The target is small ribosomal subunit protein eS27 from Candidatus Bathyarchaeota archaeon, possibly a single domain of it. Its sequence is
Target: MSEWNKLIPKPKSNFLRVRCRKCNNEQDIFGSPVNKVTCNVCGALLAEPSGGKAKLRDSDVQAVLE

The binder is an antibody Fv, with one VH and one VL chain. Residues are numbered sequentially along each chain, so the numbers are not a standard antibody scheme. The starting design is
Start: VH: QVQLQESGPGLVKPSETLSLTCTVSGGSSSISRSNWGWIRQPPGKGLEWIGSIYNARRTYYNPSLKSRVTISVDTSKNQFSLKMNSMTAADTAVYYCARIELFIEDLSSDTMSPYFQYWGQGTLVTVSS VL: QSALTQPPSVSGAPGQRVAISCTGSSANIGATGYVHWYQQLPRTAPKLLIYGNDVRSSGVPDRFSGSQSGTSASLVITGLQPEDEADYFCQSEDVSLEANVFGTGTKVTVL

The site combines a short helix near the target's N-terminus (Trp4 to Leu7), the loop after it (Ile8, Pro9, Lys12), a charged strand around Arg19, a loop around Ala54, and the C-terminal strand from Asp60 to Val64, with Glu66 beyond. It offers greasy patches beside charges of both signs.

Every structure and outcome here is computed; nothing was measured at the bench. Each variant is compared with the template, the best design so far.

## Variant 1

Q: VH Y115F and Q117A, both in CDR-H3, join VL N100L in CDR-L3. VH Tyr115 grazes target Arg19 and Asp60, VH Gln117 grazes Arg19 and Gln62, and VL Asn100 packs on Trp4. What follows?

A: The variant is predicted to bind more weakly, so the template stays. VH Phe115 only brushes Asp60, VH Ala117 has no lasting contact, and VL Leu100 swaps Trp4 for a slight touch on Leu7. Lost contact is a plausible reason, but the edits cannot be separated.

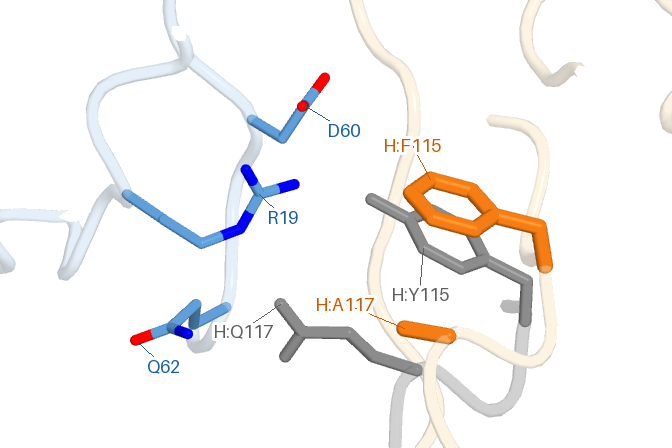
VH Y115F and Q117A, old side chains gray and new ones orange, near target Arg19, Asp60 and Gln62 in blue. Throughout, dashed lines are the polar contacts of just the one model drawn; the description keeps to bonds found in a majority of the models.

## Variant 2

Q: VH I104M and E105F change neighbors in CDR-H3. Ile104 packs on target Val61; Glu105 grazes Leu56. Does more bulk help?

A: It is predicted to destabilize the complex, and the template is kept. Met104 still packs on Val61, but Phe105 finds no steady contact. A large greasy ring without a partner may be the cost.

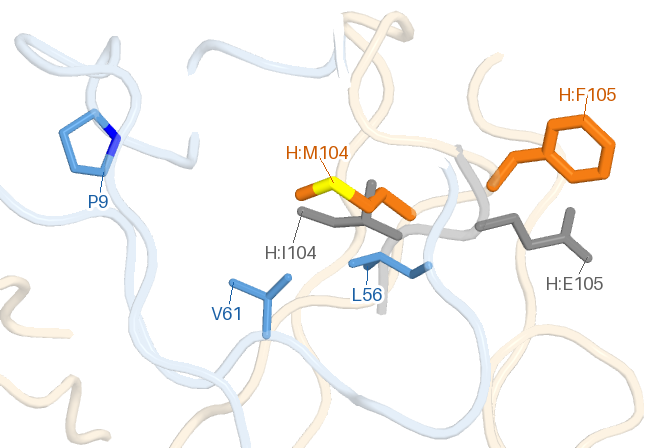
VH I104M and E105F near target Pro9, Leu56 and Val61.

## Variant 3

Q: VH L102H and D110V (CDR-H3) come with VL D94Q (CDR-L3). VH Leu102 packs on target Val61 and shares a backbone-backbone H-bond with it. VH Asp110 grazes Lys10, and VL Asp94 grazes Trp4. What changes?

A: Weaker binding is predicted, and the template stands. The pose shifts: VH His102 keeps the backbone bond but packs on Leu7 instead of Val61, the other two new residues hold no steady contact, and VH Arg33 loses its salt bridge with target Asp28. Polar histidine probably suits Val61 less than leucine does.

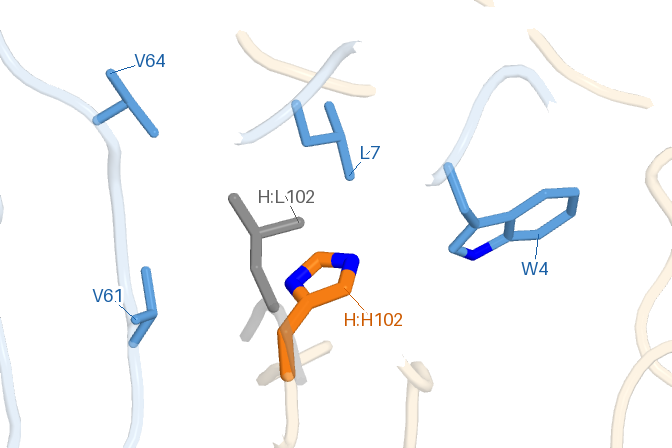
VH L102H near target Trp4, Leu7, Val61 and Val64.

## Variant 4

Q: VH E101K and L107P both fall in CDR-H3. Glu101 forms a salt bridge with target Arg19 and packs on Gln62, though it sits near the like-charged Asp60. Leu107 packs on Leu16, Gly31, Lys53, Ala54 and Leu56. Can the loop absorb both?

A: The complex is predicted to be strongly destabilized; the template is unchanged. The model gives no trustworthy pose, so new contacts cannot be read. Lysine would put positive charge near Arg19, a likely problem, but the proline's share is unknown.

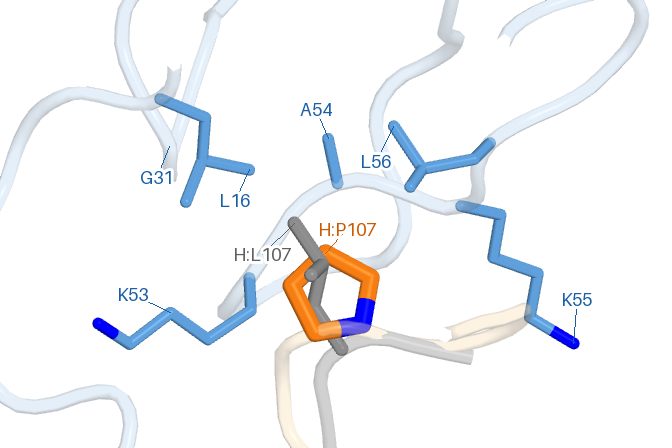
VH L107P near target Leu16, Gly31, Lys53, Ala54, Lys55 and Leu56.

## Variant 5

Q: VH Q117A and VL N100L return, this time with VH Tyr115 intact. As before, VH Gln117 grazes target Arg19 and Gln62, and VL Asn100 packs on Trp4. Does keeping the tyrosine matter?

A: The variant is still predicted to bind more weakly than the template, which remains. Its pose is too uncertain to describe contacts. Evidently a loss does not require Y115F; one or both of the shared edits may be enough.

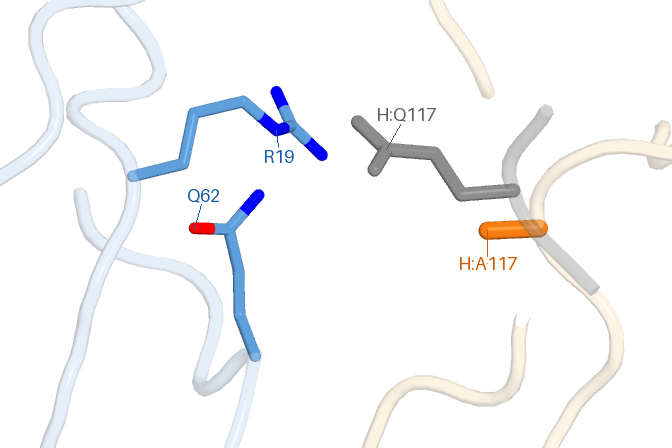
VH Q117A near target Arg19 and Gln62.

## Variant 6

Q: VH E101Y (CDR-H3) pairs with VL D94R (CDR-L3). VH Glu101 holds its salt bridge with target Arg19, and VL Asp94 grazes Trp4. Can an aromatic replace the acid?

A: Much weaker binding is predicted, and the template stays. Again no pose is reliable. Tyrosine lacks the negative charge that pairs with Arg19, which may explain much of this, though VL D94R could contribute.

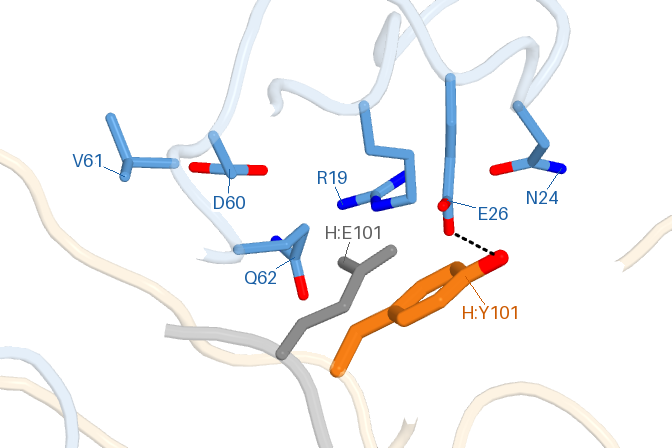
VH E101Y near target Arg19, Asn24, Glu26, Asp60, Val61 and Gln62.

## Variant 7

Q: Three VH edits spread over three loops: N35A (CDR-H1), Y54F (CDR-H2) and I104F (CDR-H3). Asn35 H-bonds to the backbone of target Gln62, Tyr54 grazes Leu7, and Ile104 packs on Val61. What is the balance?

A: On balance it is predicted to destabilize the complex, so the template holds. Phe54 now packs on Ile8 and Pro9, and Phe104 still packs on Val61, but Ala35 touches nothing steadily. The missing H-bond is the likeliest reason, though not an isolated one.

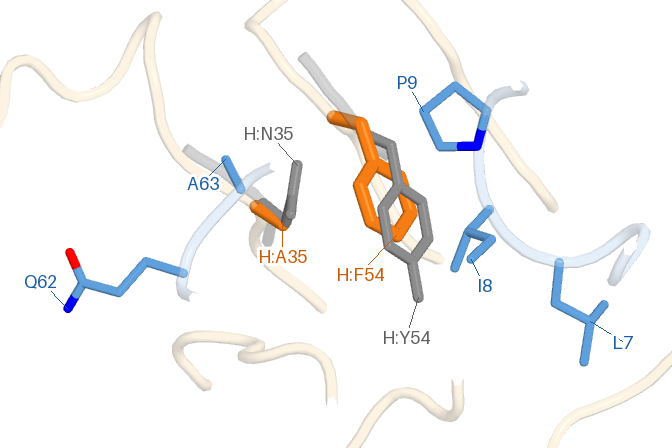
VH Y54F and N35A near target Leu7, Ile8, Pro9, Gln62 and Ala63.

## Variant 8

Q: VH E101V, L107F and M112V all alter CDR-H3. Glu101 pairs with target Arg19, Leu107 packs across Leu16, Gly31, Lys53, Ala54 and Leu56, and Met112 packs on Ile8. Would greasier or reshaped side chains serve?

A: Binding is predicted to be far weaker, and the template is retained. No dependable pose emerges. Valine, too, removes the charge facing Arg19, a probable contributor among three changes.

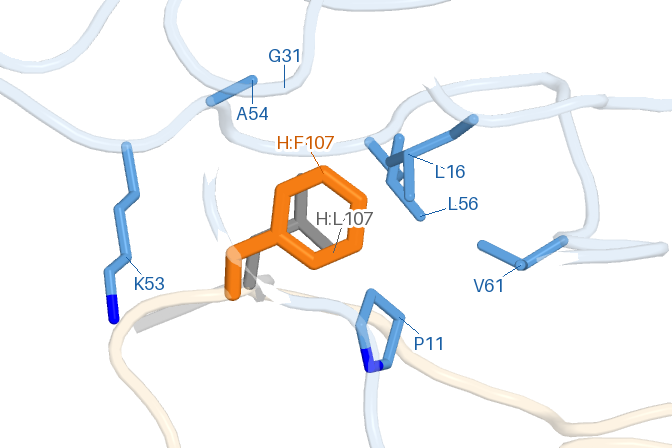
VH L107F near target Pro11, Leu16, Gly31, Lys53, Ala54, Leu56 and Val61.

## Variant 9

Q: VH D106G and S108T (CDR-H3) accompany VL E98V (CDR-L3). VH Asp106 grazes target Ala54, VH Ser108 grazes Lys53, and VL Glu98 packs on Trp4. What happens?

A: The template survives, as this variant is predicted to bind more weakly. VH Gly106 still grazes Ala54, VH Thr108 now packs on Lys53, and VL Val98 moves to slight contact with Lys6 and Leu7. These modest shifts do not clearly explain the loss.

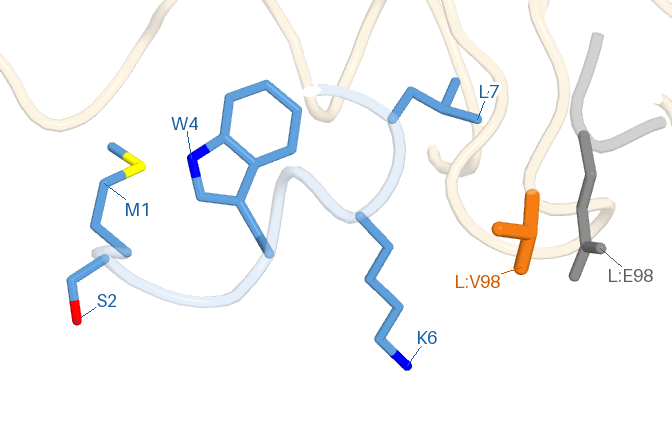
VL E98V near target Met1, Ser2, Trp4, Lys6 and Leu7.

## Variant 10

Q: VH L102M (CDR-H3) is tried with VL E98V (CDR-L3). VH Leu102 packs on and backbone-bonds with target Val61; VL Glu98 packs on Trp4. Is methionine an acceptable stand-in?

A: Predicted binding is about the same, so the template stays. VH Met102 keeps both contacts with Val61, and VL Val98 packs on Leu7. Methionine is also hydrophobic, which probably explains why it fits where histidine came with a loss.

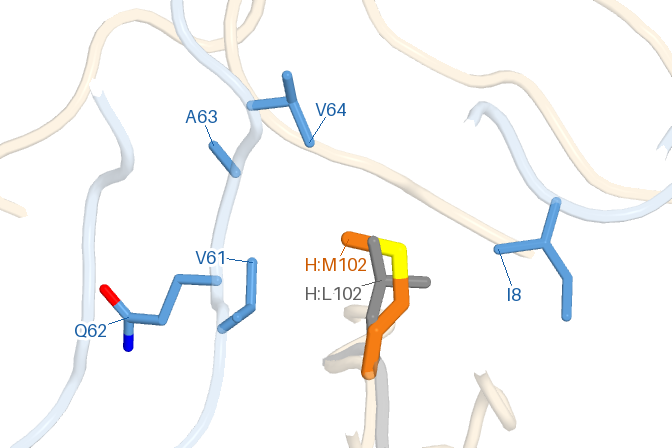
VH L102M near target Ile8, Val61, Gln62, Ala63 and Val64.

## Variant 11

Q: VH R58W (CDR-H2) joins L107Q and M112L (CDR-H3). Arg58 forms a salt bridge with target Glu66, Leu107 packs around Ala54, and Met112 packs on Ile8. What is the result?

A: The complex is predicted to be less stable, and the template is kept. Without a reliable pose, the contacts cannot show which edit is costly.

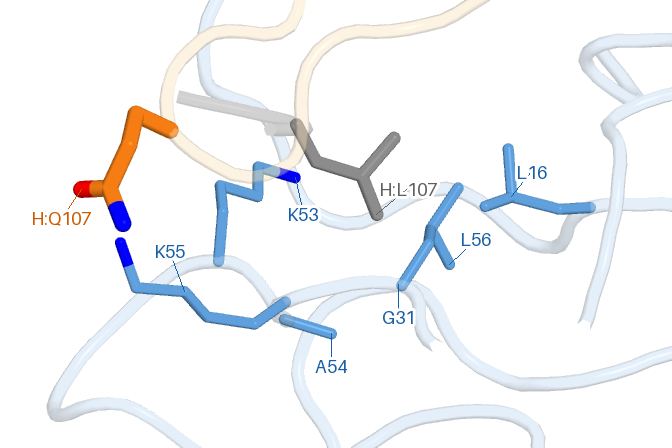
VH L107Q, laid onto the earlier design's pose, near target Leu16, Gly31, Lys53, Ala54, Lys55 and Leu56.

## Variant 12

Q: VH L107T (CDR-H3) comes with VL E98V (CDR-L3). VH Leu107 packs on target Leu16, Gly31, Lys53, Ala54 and Leu56; VL Glu98 packs on Trp4. Can a smaller, more polar residue hold this spot?

A: No real change in binding is predicted, and the template remains. VH Thr107 keeps all that packing except Lys53 and gains H-bonds to the backbone of Gly31 and Ala54. Those bonds may offset the lost greasy surface. VL Val98 packs on Leu7.

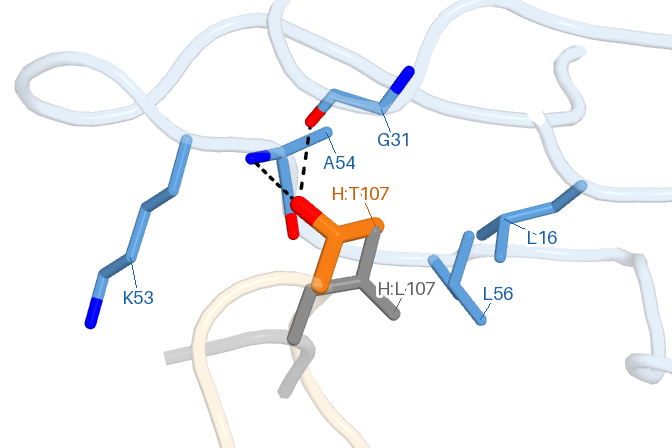
VH L107T near target Leu16, Gly31, Lys53, Ala54 and Leu56.

## Variant 13

Q: VH R58Y (CDR-H2) is combined with E105D (CDR-H3). Arg58 forms a salt bridge with target Glu66, and Glu105 grazes Leu56. Is the charge at 58 essential?

A: Apparently not: this variant is predicted to bind more tightly and becomes the template. Tyr58 packs on Pro9 and Glu66 and H-bonds to Lys12 and Glu66, while Asp105 has no steady contact. Tyrosine's mix of ring and hydroxyl plausibly suits this mixed patch, although E105D came along.

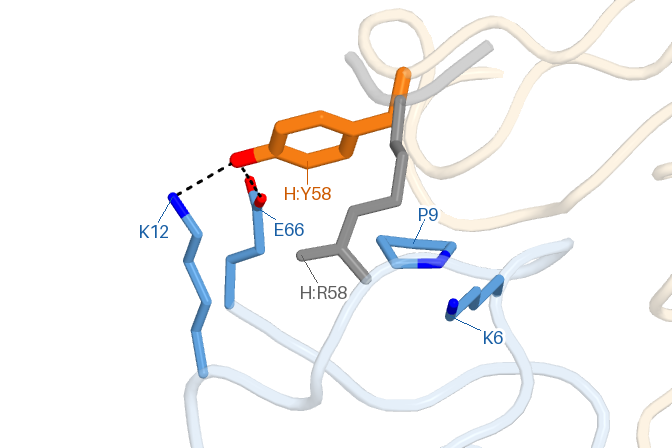
VH R58Y near target Lys6, Pro9, Lys12 and Glu66.

## Variant 14

Q: VH E101D, F103Y and Q117L revisit CDR-H3. In the new template Glu101 pairs with target Arg19, packs on Gln62 and sits near Asp60; Phe103 has no steady contact; Gln117 packs on Arg19. Does a shorter acid work?

A: The variant is predicted to stabilize the complex by a large margin and becomes the template. Asp101 keeps the salt bridge and the Gln62 packing without the close approach to Asp60. Leu117 still packs on Arg19, and Tyr103 remains idle. Easing that repulsion may help, but no edit is isolated.

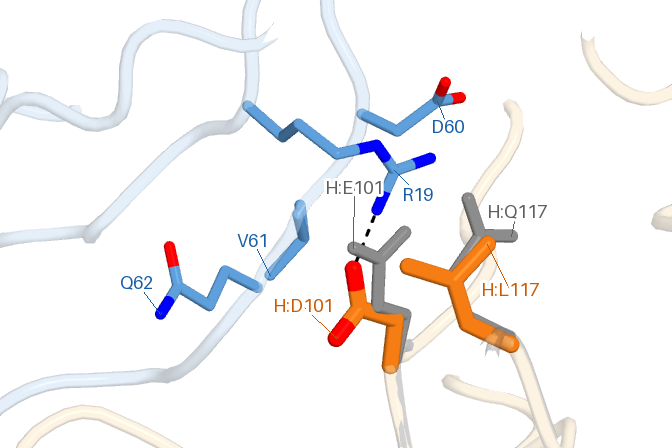
VH E101D and Q117L near target Arg19, Asp60, Val61 and Gln62.

## Variant 15

Q: VH S34A (CDR-H1) and S108T (CDR-H3) are next. Ser34 H-bonds to target Gln62; Ser108 packs on Lys53. How much can two small edits matter?

A: A great deal, by prediction: binding is far weaker, and the template stays. Ala34 merely grazes Gln62, while Thr108 packs on Lys53 as serine did. The lost H-bond is the likelier cause.

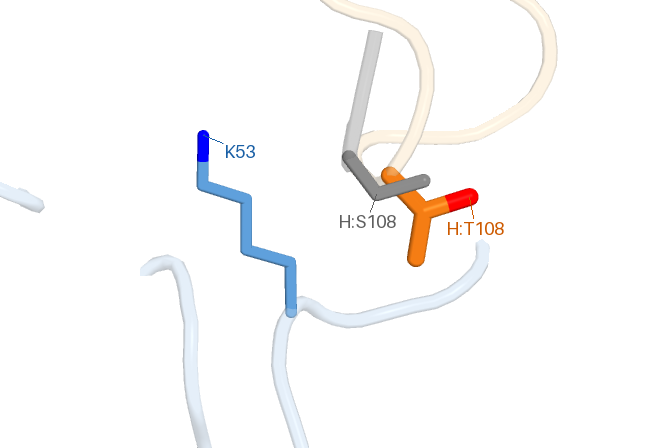
VH S108T near target Lys53.

## Variant 16

Q: VH Y54F (CDR-H2) joins I104T and S108T (CDR-H3). Tyr54 packs on target Ile8 and Pro9 and H-bonds to the backbone of Leu7; Ile104 grazes Val61; Ser108 packs on Lys53. Is the tyrosine's H-bond needed?

A: Predicted binding is roughly level, so the template is not replaced. Phe54 keeps the packing without the H-bond, Thr104 loses its slight contact, and Thr108 still packs on Lys53. Retained ring packing may be what counts at 54.

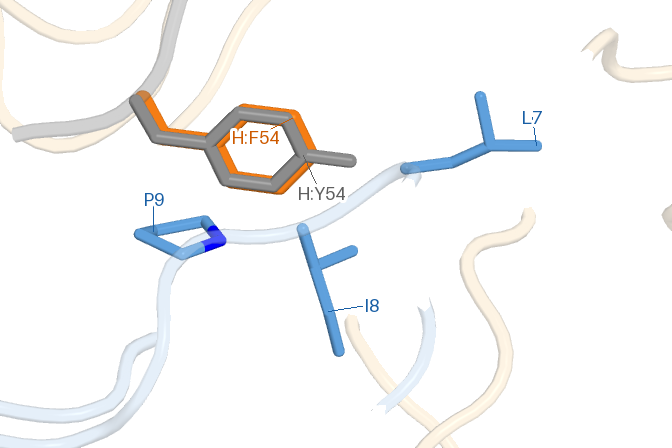
VH Y54F near target Leu7, Ile8 and Pro9.

## Variant 17

Q: VH Y54F and I104T stay together, but Y115F replaces S108T. Tyr54 and Ile104 touch the target as just described, and Tyr115 H-bonds to Arg19. Does the exchange matter?

A: This version is predicted to bind more tightly and becomes the template. Phe54 packs on Ile8 and Pro9, Thr104 grazes Leu56 and Val61, and Phe115 gives up the H-bond to pack on Asp60. Y115F therefore looks better than S108T in this company, though the contacts do not fully say why.

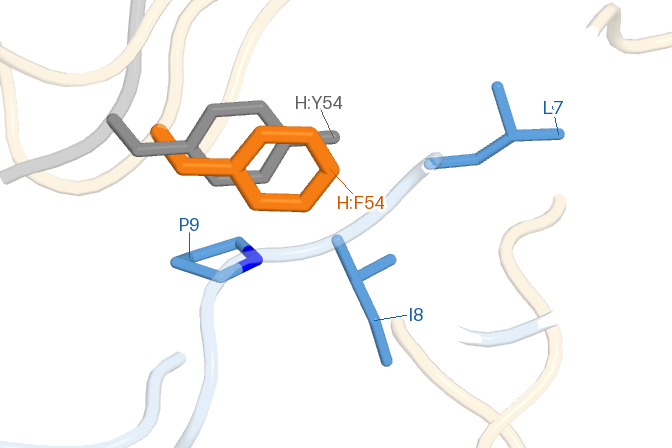
VH Y54F near target Leu7, Ile8 and Pro9.

## Variant 18

Q: VH R57Y (CDR-H2) is paired with R99P (CDR-H3). Arg57 sits near like-charged target Lys12. Arg99 forms a salt bridge with Glu26 and packs on Gln62, though it is close to Arg19. Is removing both arginines wise?

A: The prediction is a less stable complex, and the template stands. Neither Tyr57 nor Pro99 makes steady contact. Losing the Glu26 salt bridge is a likely reason, since Arg57 had only an unfavorable neighbor.

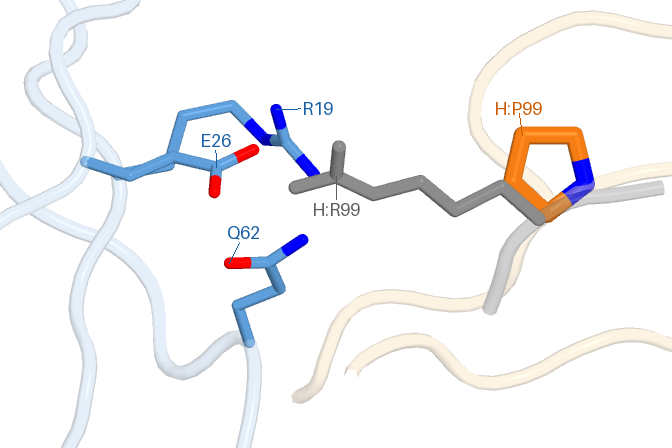
VH R99P near target Arg19, Glu26 and Gln62.

## The design that remains

The best design overall is Variant 17, predicted to bind far more tightly than the start.
Final: VH: QVQLQESGPGLVKPSETLSLTCTVSGGSSSISRSNWGWIRQPPGKGLEWIGSIFNARYTYYNPSLKSRVTISVDTSKNQFSLKMNSMTAADTAVYYCARIDLYTDDLSSDTMSPFFLYWGQGTLVTVSS VL: QSALTQPPSVSGAPGQRVAISCTGSSANIGATGYVHWYQQLPRTAPKLLIYGNDVRSSGVPDRFSGSQSGTSASLVITGLQPEDEADYFCQSEDVSLEANVFGTGTKVTVL

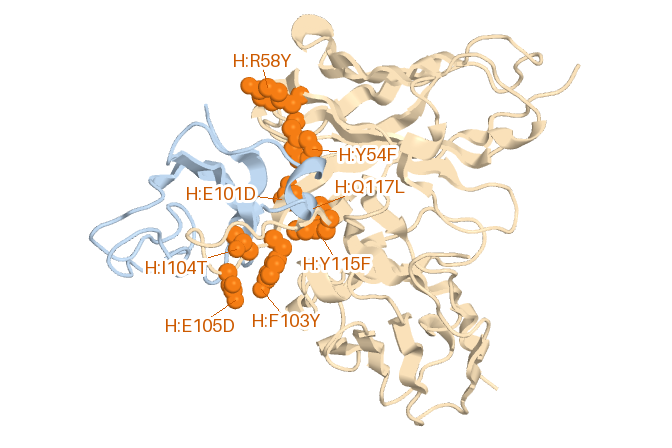
The whole final complex, target pale blue and binder pale orange, with side chains that differ from the start as orange spheres.

## What this target wants

Q: What do the predictions favor in a binder?

A: They favor VH chemistry matched patch by patch. At 101, facing Arg19, they favor an acid, with aspartate in the best design; lysine, tyrosine and valine all came with large losses. Arg99 facing Glu26, and Ser34 and Asn35 beside Gln62, seem worth keeping, since replacements that dropped those contacts fared worse.

Along Ile8 and Pro9, an aromatic at 54 is favored, and tyrosine at 58 suits Pro9, Lys12 and Glu66. Position 102 wants a hydrophobic residue against Val61: leucine or methionine rather than histidine. At 107, leucine serves well and threonine is tolerated, while proline, phenylalanine and glutamine appeared only in losing sets. Phenylalanine at 115 and leucine at 117 belong to the best design; alanine at 117 is best avoided. VL 98 seems tolerant.

Most edits arrived in company, so these remain leanings, strongest where several variants agree, as at 101.